# Editing a nanobody against a Bacillaceae acylphosphatase

The starting design is a 120-residue nanobody (VHH) modelled against one face of an acylphosphatase from Bacillaceae. All structures here are computed, and each effect on binding comes from a calculated assessment of the interface, not from an experiment.

Target: MKRVHVIVEGRVQGVGFRYFVQHEALKRQLTGWVKNNDDGTVEMEVQGNESALQLFLDTIEAGTMFAKVARMHIEPRDVRSDEKQFRIMYGSGF

Starting nanobody: QVQLQESGGGLVQPGGSLRLSCAASGLSISGASLSWYRQAPGKERELVATTNELLGRGQYADSVKGRFTISRDNAKNTVSLQMNSLKPEDTAVYYCNLFWYRPGSLDEYWGQGTQVTVSS

In silico complex, binder last:
Amino acid sequence: MKRVHVIVEGRVQGVGFRYFVQHEALKRQLTGWVKNNDDGTVEMEVQGNESALQLFLDTIEAGTMFAKVARMHIEPRDVRSDEKQFRIMYGSGF
Amino acid sequence: QVQLQESGGGLVQPGGSLRLSCAASGLSISGASLSWYRQAPGKERELVATTNELLGRGQYADSVKGRFTISRDNAKNTVSLQMNSLKPEDTAVYYCNLFWYRPGSLDEYWGQGTQVTVSS
Repeated sequence: MKRVHVIVEGRVQGVGFRYFVQHEALKRQLTGWVKNNDDGTVEMEVQGNESALQLFLDTIEAGTMFAKVARMHIEPRDVRSDEKQFRIMYGSGF
Repeated sequence: QVQLQESGGGLVQPGGSLRLSCAASGLSISGASLSWYRQAPGKERELVATTNELLGRGQYADSVKGRFTISRDNAKNTVSLQMNSLKPEDTAVYYCNLFWYRPGSLDEYWGQGTQVTVSS
């Protein structure tokens, strides 16, 4: 069980990327959250099985037809107990 | 064979300072996430500080903000933790951690730990 914090740079806002992230996380039974930042990056925390997490990260880095990931910045985080969802969270500060 | 070697632990009085160092061998730390964790007796290991080249600054646990500073030296392949204004509650074994994502690989390495004891 591992948890990571990820900041994604690229063409990742306004292109369905957060829904793509949520879908791929749920498919792999990963928990956490994803949000758009005001600086144009996408920020997430993702937790689950290490192999599933690695495949998830590979998938989101590859992007979609419309979402292009230029860089990903990944840091470890402490595992959270009793997290059961992967939520899309709306922006900093609203 | 990646290895992380910590140094700089020891016994210090409250209010004192220590500088921990972690030397990596077997891979370059450039591009990796480098962190310090600690584990006090009877407690779970906790993240203390982490650094990422792209953020330009360290991230810190609330309990150490303003007192501890993480830094990295890619040329020497080292990461350091400057610990100032030490308190008895900072007593723990401190571990260096290297975390690296690349397509197809999610790698994590741990040092053996160095004891920090803050006592009068």

Numbering is sequential along each chain and follows no antibody scheme. CDR3 supplies most of the contacts. Its F99 and Y101 cover a hydrophobic patch formed by target V4, L57, M72, I74 and P76, while Y101 and the G104 backbone hydrogen-bond to target D58. Binder L106 rests on target L53 and Q54, and binder E108 forms a salt bridge with target K2. From CDR2, T50 and N52 meet target E75, and L54 meets target H73.

Every edit is to the nanobody, and each round builds on the current lead, the best design up to that point.

## Round 1: S33->A and R57->Y

S33 in CDR1 only grazes target I74, E75 and P76, and R57 in CDR2 has no lasting contact. The predicted effect is positive, and both edits are carried forward. A33 packs against target E75, while Y57 stays out of contact. A methyl group may suit the aliphatic part of the glutamate better than a hydroxyl, but neither edit can be credited separately.

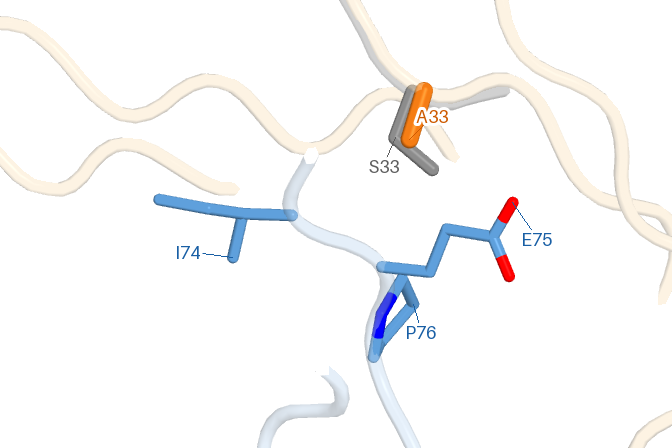
S33->A beside target I74, E75 and P76, with the old side chain in gray, the new one in orange and target residues in blue. These views use one predicted model apiece and draw its polar contacts as dashes; only those that persist from model to model count as bonds in the text.

## Round 2: L34->M

L34 in CDR1 does not engage the target. Methionine has a positive predicted effect and joins the current lead. It makes no steady contact either, so the contacts leave the gain unexplained.

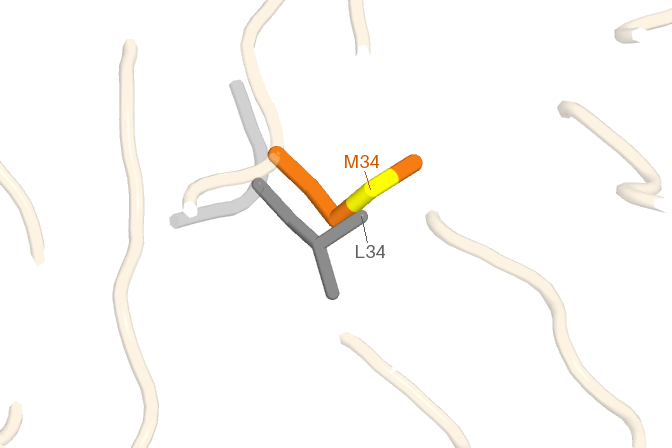
L34->M, with no target residue near enough to draw.

## Round 3: F99->L

F99 in CDR3 lies against target V4, I74 and P76. The predicted effect is positive, and the edit is kept. L99 retains only P76, but binder L106 now reaches target L57, and binder T50 packs on target E75 as it did at the start. A smaller hydrophobic side chain may let its neighbours settle closer.

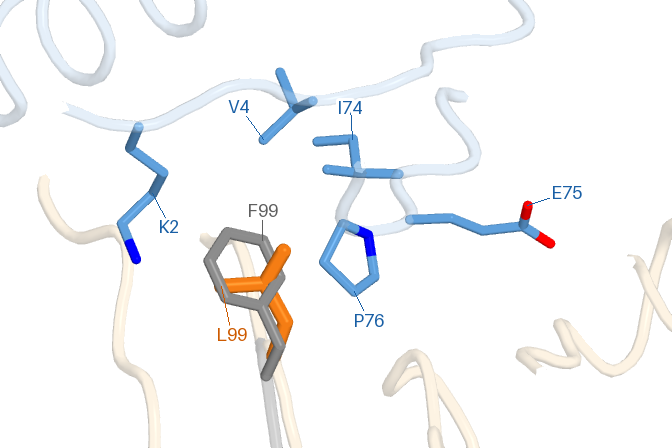
F99->L with target K2, V4, I74, E75 and P76.

## Round 4: Y101->Q and L106->R

Both positions are in CDR3. Y101 packs on target L57, M72 and I74, and hydrogen-bonds to the D58 side chain and the backbone of L57 and D58. Binder L106 covers target L53, Q54 and L57. The predicted effect is strongly negative, and the pair is dropped. The variant cannot be placed reliably on the target. Polar replacements probably serve this hydrophobic surface poorly, though their shares of the loss are unknown.

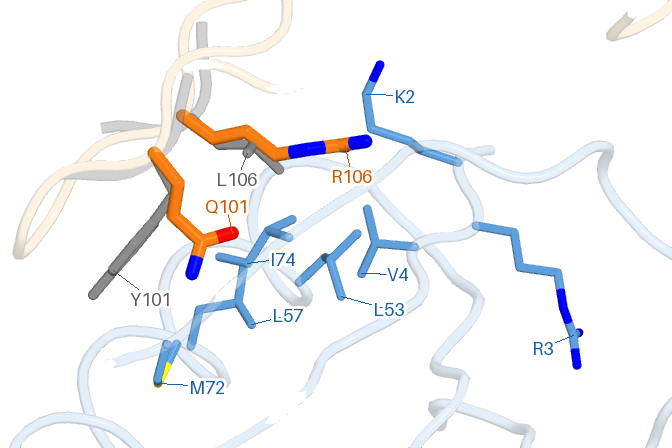
Y101->Q and L106->R overlaid on the earlier pose, with target residues including L53, L57, M72 and I74.

## Round 5: G58->I

G58 in CDR2 has no stable contact with the target. The predicted effect is neutral, so glycine stays. I58 also makes none. Binder Y57 and Q59 gain packing on target I7 and R77, respectively, while binder T50 loses target E75, and these shifts may offset one another.

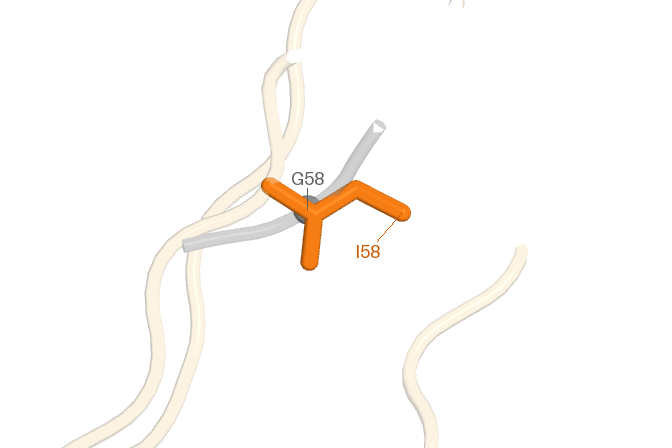
G58->I, with no target residue in drawing range.

## Round 6: S30->R

S30 in CDR1 sits clear of the target. Arginine leaves predicted binding essentially unchanged and is not adopted. It finds no steady partner, which probably explains why the added charge matters so little.

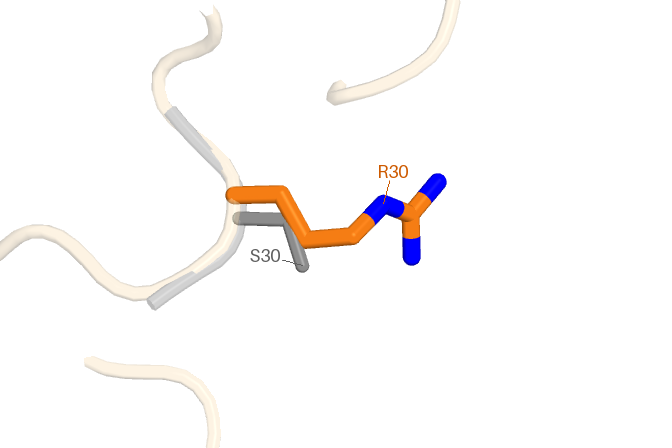
S30->R, with no target residue close enough to show.

## Round 7: N97->Q and E108->H

In CDR3, N97 brushes target P76 and E108 pairs with target K2. Together the edits have a strongly negative predicted effect, and neither is kept. Q97 still only brushes P76. H108 packs on K2 and hydrogen-bonds to target E50, and binder L99 gains target E75. The lost salt bridge or the longer side chain at 97 could be responsible, and this round cannot tell them apart.

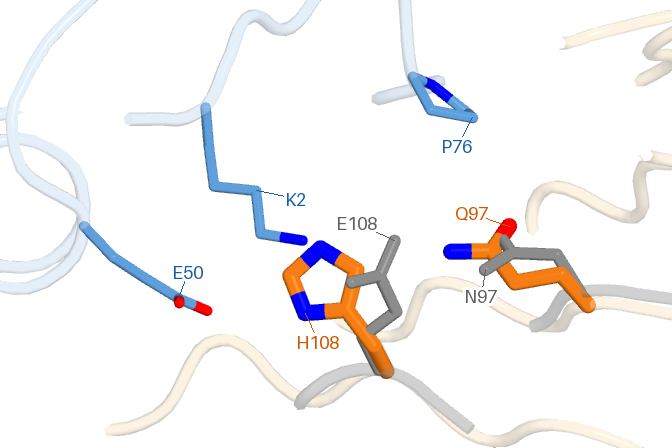
N97->Q and E108->H with target K2, E50 and P76.

## Round 8: S35->H and T50->Q

S35 in CDR1 lightly touches target P76, and T50 in CDR2 packs on target E75. The predicted effect is negative by a wide margin, and the current lead stands. No dependable pose emerges. Both replacements are larger, so either might crowd this stretch of the target.

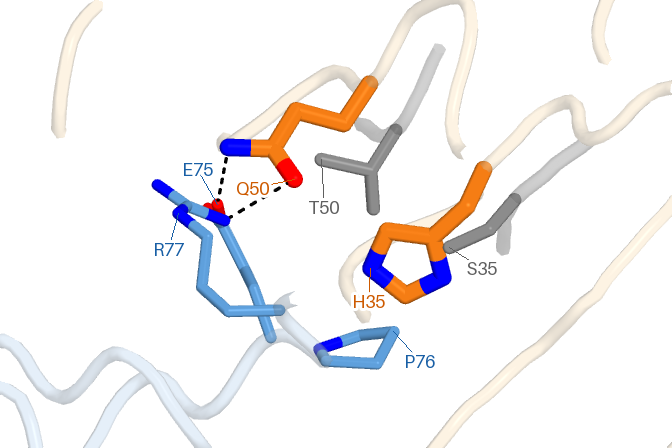
S35->H and T50->Q with target E75, P76 and R77.

## Round 9: G56->D

G56 in CDR2 makes no persistent contact. The predicted effect is negligible, and the edit is set aside. D56 likewise stays off the target, apparently leaving its charge little to act on.

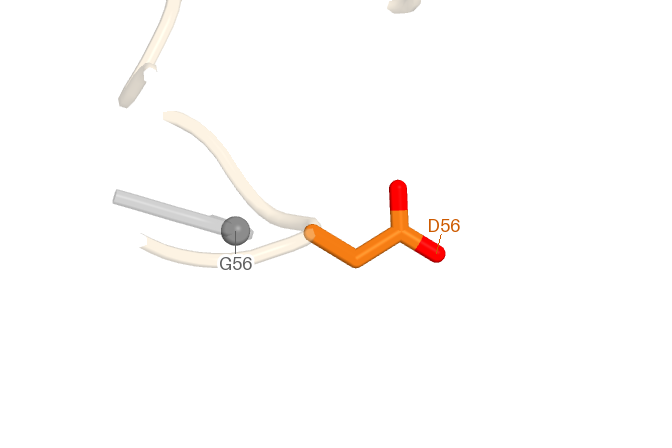
G56->D, with no target residue near enough to appear.

## Round 10: L54->A and E108->Y

Binder L54 in CDR2 rests on target H73, and E108 in CDR3 holds the salt bridge to target K2. The pair is neutral in its predicted effect and is not carried forward. A54 still touches H73, Y108 packs on target K2 and E50, and binder L99 gains target E75. The salt bridge therefore seems replaceable, perhaps by aromatic packing, although the two edits could mask each other.

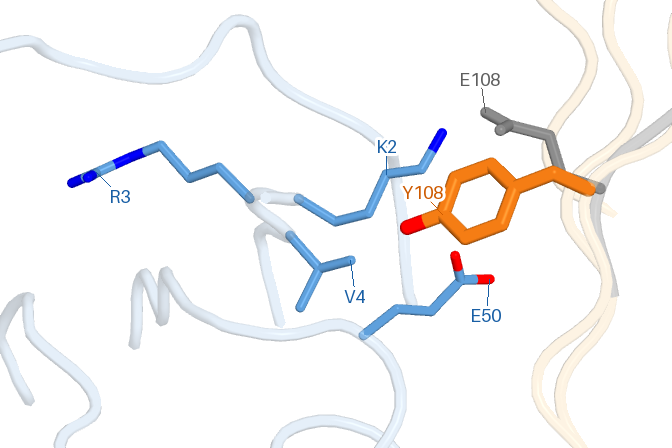
E108->Y with target K2, R3, V4 and E50.

## Round 11: L106->F

L106 in CDR3 sits against target helix residues L53, Q54 and L57. Here the predicted effect is negative, and leucine is retained. F106 keeps all three contacts and adds target K2. Binder P103 also packs on target E61, and the binder G104 backbone hydrogen-bonds to target Q54. The extra contacts do not account for the loss; possibly the ring fits less comfortably than leucine.

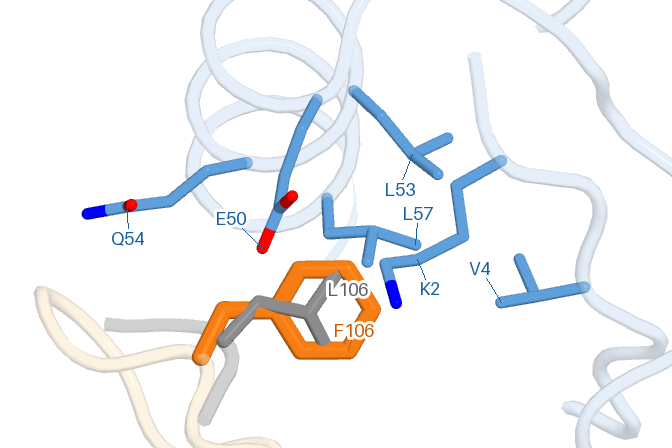
L106->F with target K2, V4, E50, L53, Q54 and L57.

## Round 12: Y101->D

Y101 in CDR3 combines packing on target L57, M72 and I74 with hydrogen bonds at L57 and D58. Aspartate has a large negative predicted effect and is rejected. The model gives no trustworthy pose. Like glutamine in round 4, aspartate lacks the ring that probably anchors the loop, and it would also bring negative charge near target D58 and E61.

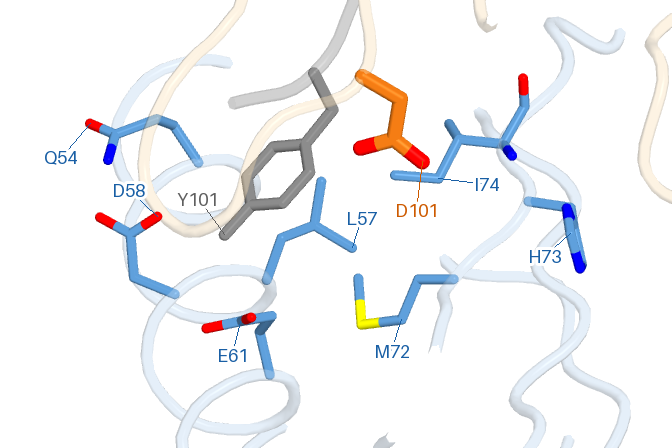
Y101->D overlaid on the earlier pose, with target residues including L57, D58, E61, M72 and I74.

## Round 13: N52->Y and P103->K

N52 in CDR2 packs on target E75 and shares a backbone hydrogen bond with it. P103 in CDR3 skims target D58 and E61. The predicted effect is sharply negative, so both edits are discarded. Y52 packs on target H73 and E75 but loses the hydrogen bond. K103 forms no salt bridge with the nearby acids, although binder Y101 gains a hydrogen bond to E61. The lost bond or the lost proline rigidity could each contribute.

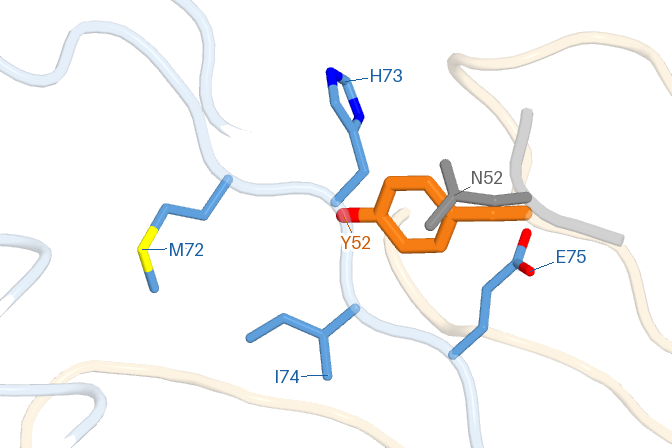
N52->Y with target M72, H73, I74 and E75.

## Round 14: N97->W

N97 in CDR3 makes only glancing contact with target P76. With tryptophan, the predicted effect is strongly negative, and asparagine stays. The complex has no well-defined pose. Together with round 7, this suggests little room for a larger side chain here.

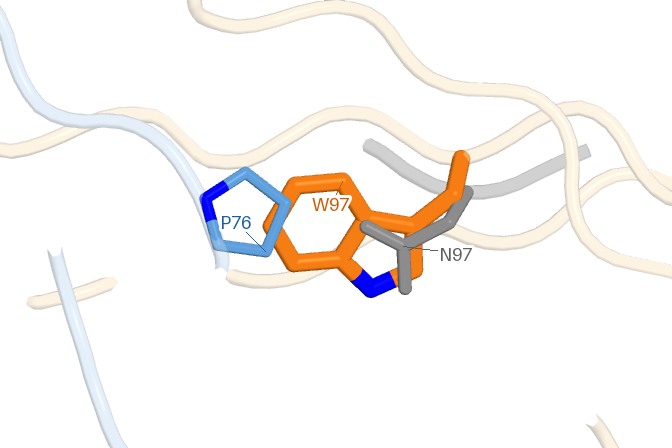
N97->W beside target P76.

## Round 15: P103->L

P103 in CDR3 lies at the fringe of target D58 and E61. The predicted effect is negative and large, leaving the current lead in place. The variant's position on the target is uncertain. Since both variants lacking this proline fare badly, it may shape the loop that presents binder Y101 and G104.

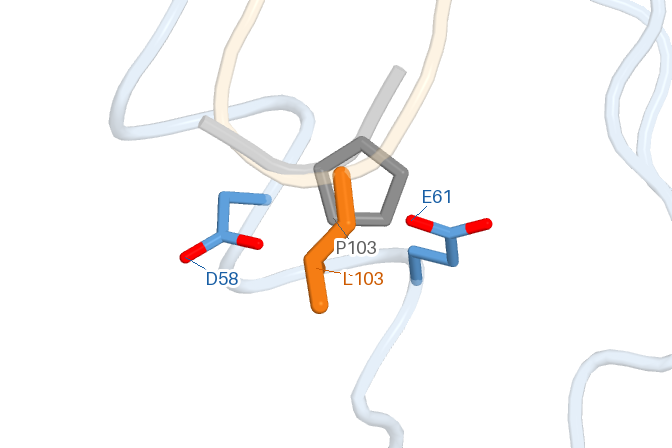
P103->L with target D58 and E61.

## Round 16: L106->T

L106 in CDR3 covers target L53, Q54 and L57. Threonine gives a strongly negative predicted effect and is not kept. No convincing pose results. Threonine is probably too short and polar, and the arginine and phenylalanine variants also suggest that this site prefers leucine's size and character.

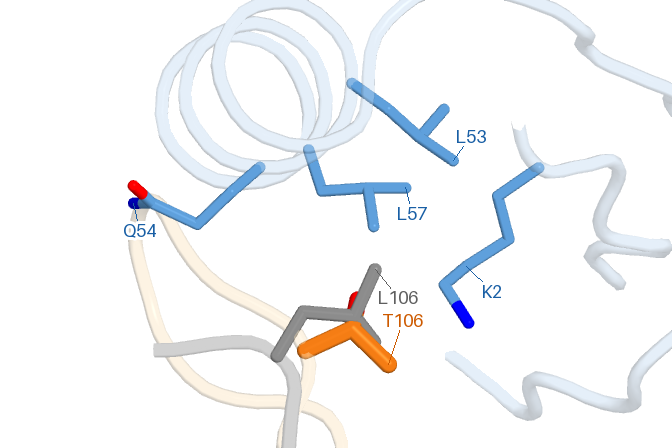
L106->T overlaid on the earlier pose, with target K2, L53, Q54 and L57.

## Round 17: L55->P and W100->R

L55 in CDR2 just reaches target E75, and W100 in CDR3 has no lasting contact. The predicted effect is positive, and both edits enter the current lead. Neither new residue holds a contact, and binder L54 loses target H73. The contacts do not explain the gain, which may reflect a change in loop shape from either edit.

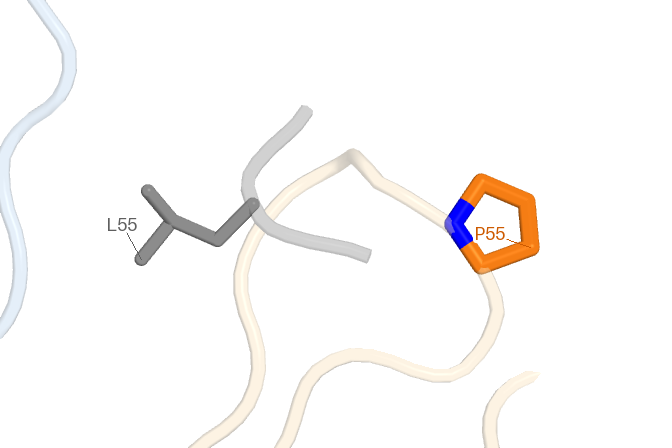
L55->P with the old binder overlaid on the new pose and no target residue near enough to draw.

## The final design

The best design overall carries S33->A, L34->M, L55->P, R57->Y, F99->L and W100->R. Its modelled interface is confident, and its predicted binding is far better than that of the starting design.

Final nanobody: QVQLQESGGGLVQPGGSLRLSCAASGLSISGAAMSWYRQAPGKERELVATTNELPGYGQYADSVKGRFTISRDNAKNTVSLQMNSLKPEDTAVYYCNLLRYRPGSLDEYWGQGTQVTVSS

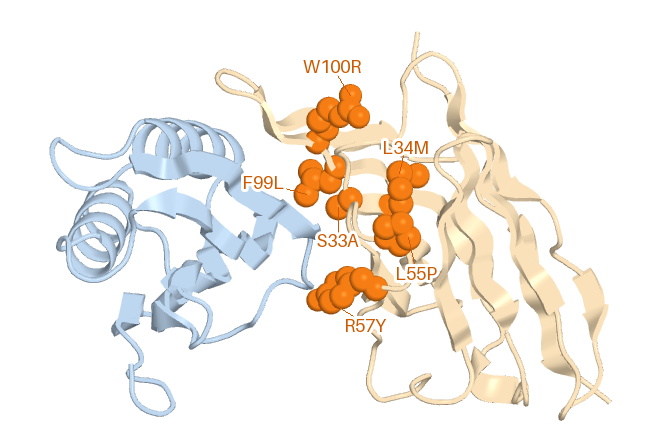
The whole final complex, with the target in pale blue, the binder in pale orange and side chains that differ from the start as orange spheres.

## What the predictions favor against this target

The predictions favor an interface carried by CDR3. Binder position 101 suits tyrosine, whose ring covers target L57, M72 and I74 while it hydrogen-bonds to D58. Position 106 suits leucine against target L53, Q54 and L57, and position 99 prefers leucine to phenylalanine beside target P76. Proline at 103 appears to support the loop, with the G104 backbone bonding to target D58. At 108, glutamate pairs with target K2, although tyrosine is tolerated in one double edit.

Along target E75 and P76, the models favor compact binder residues such as A33, S35, T50, N52 and N97, though much of that evidence comes from paired edits. In the final model, framework Y37 packs on target P76, and framework L47 meets target R77 and D78.

The predictions argue against short polar or charged replacements at binder 101, departures from leucine at 106, added bulk at 97 and removal of the proline at 103. The edits at binder 30, 56 and 58 make little difference, and extra contacts alone do not reliably improve predicted binding.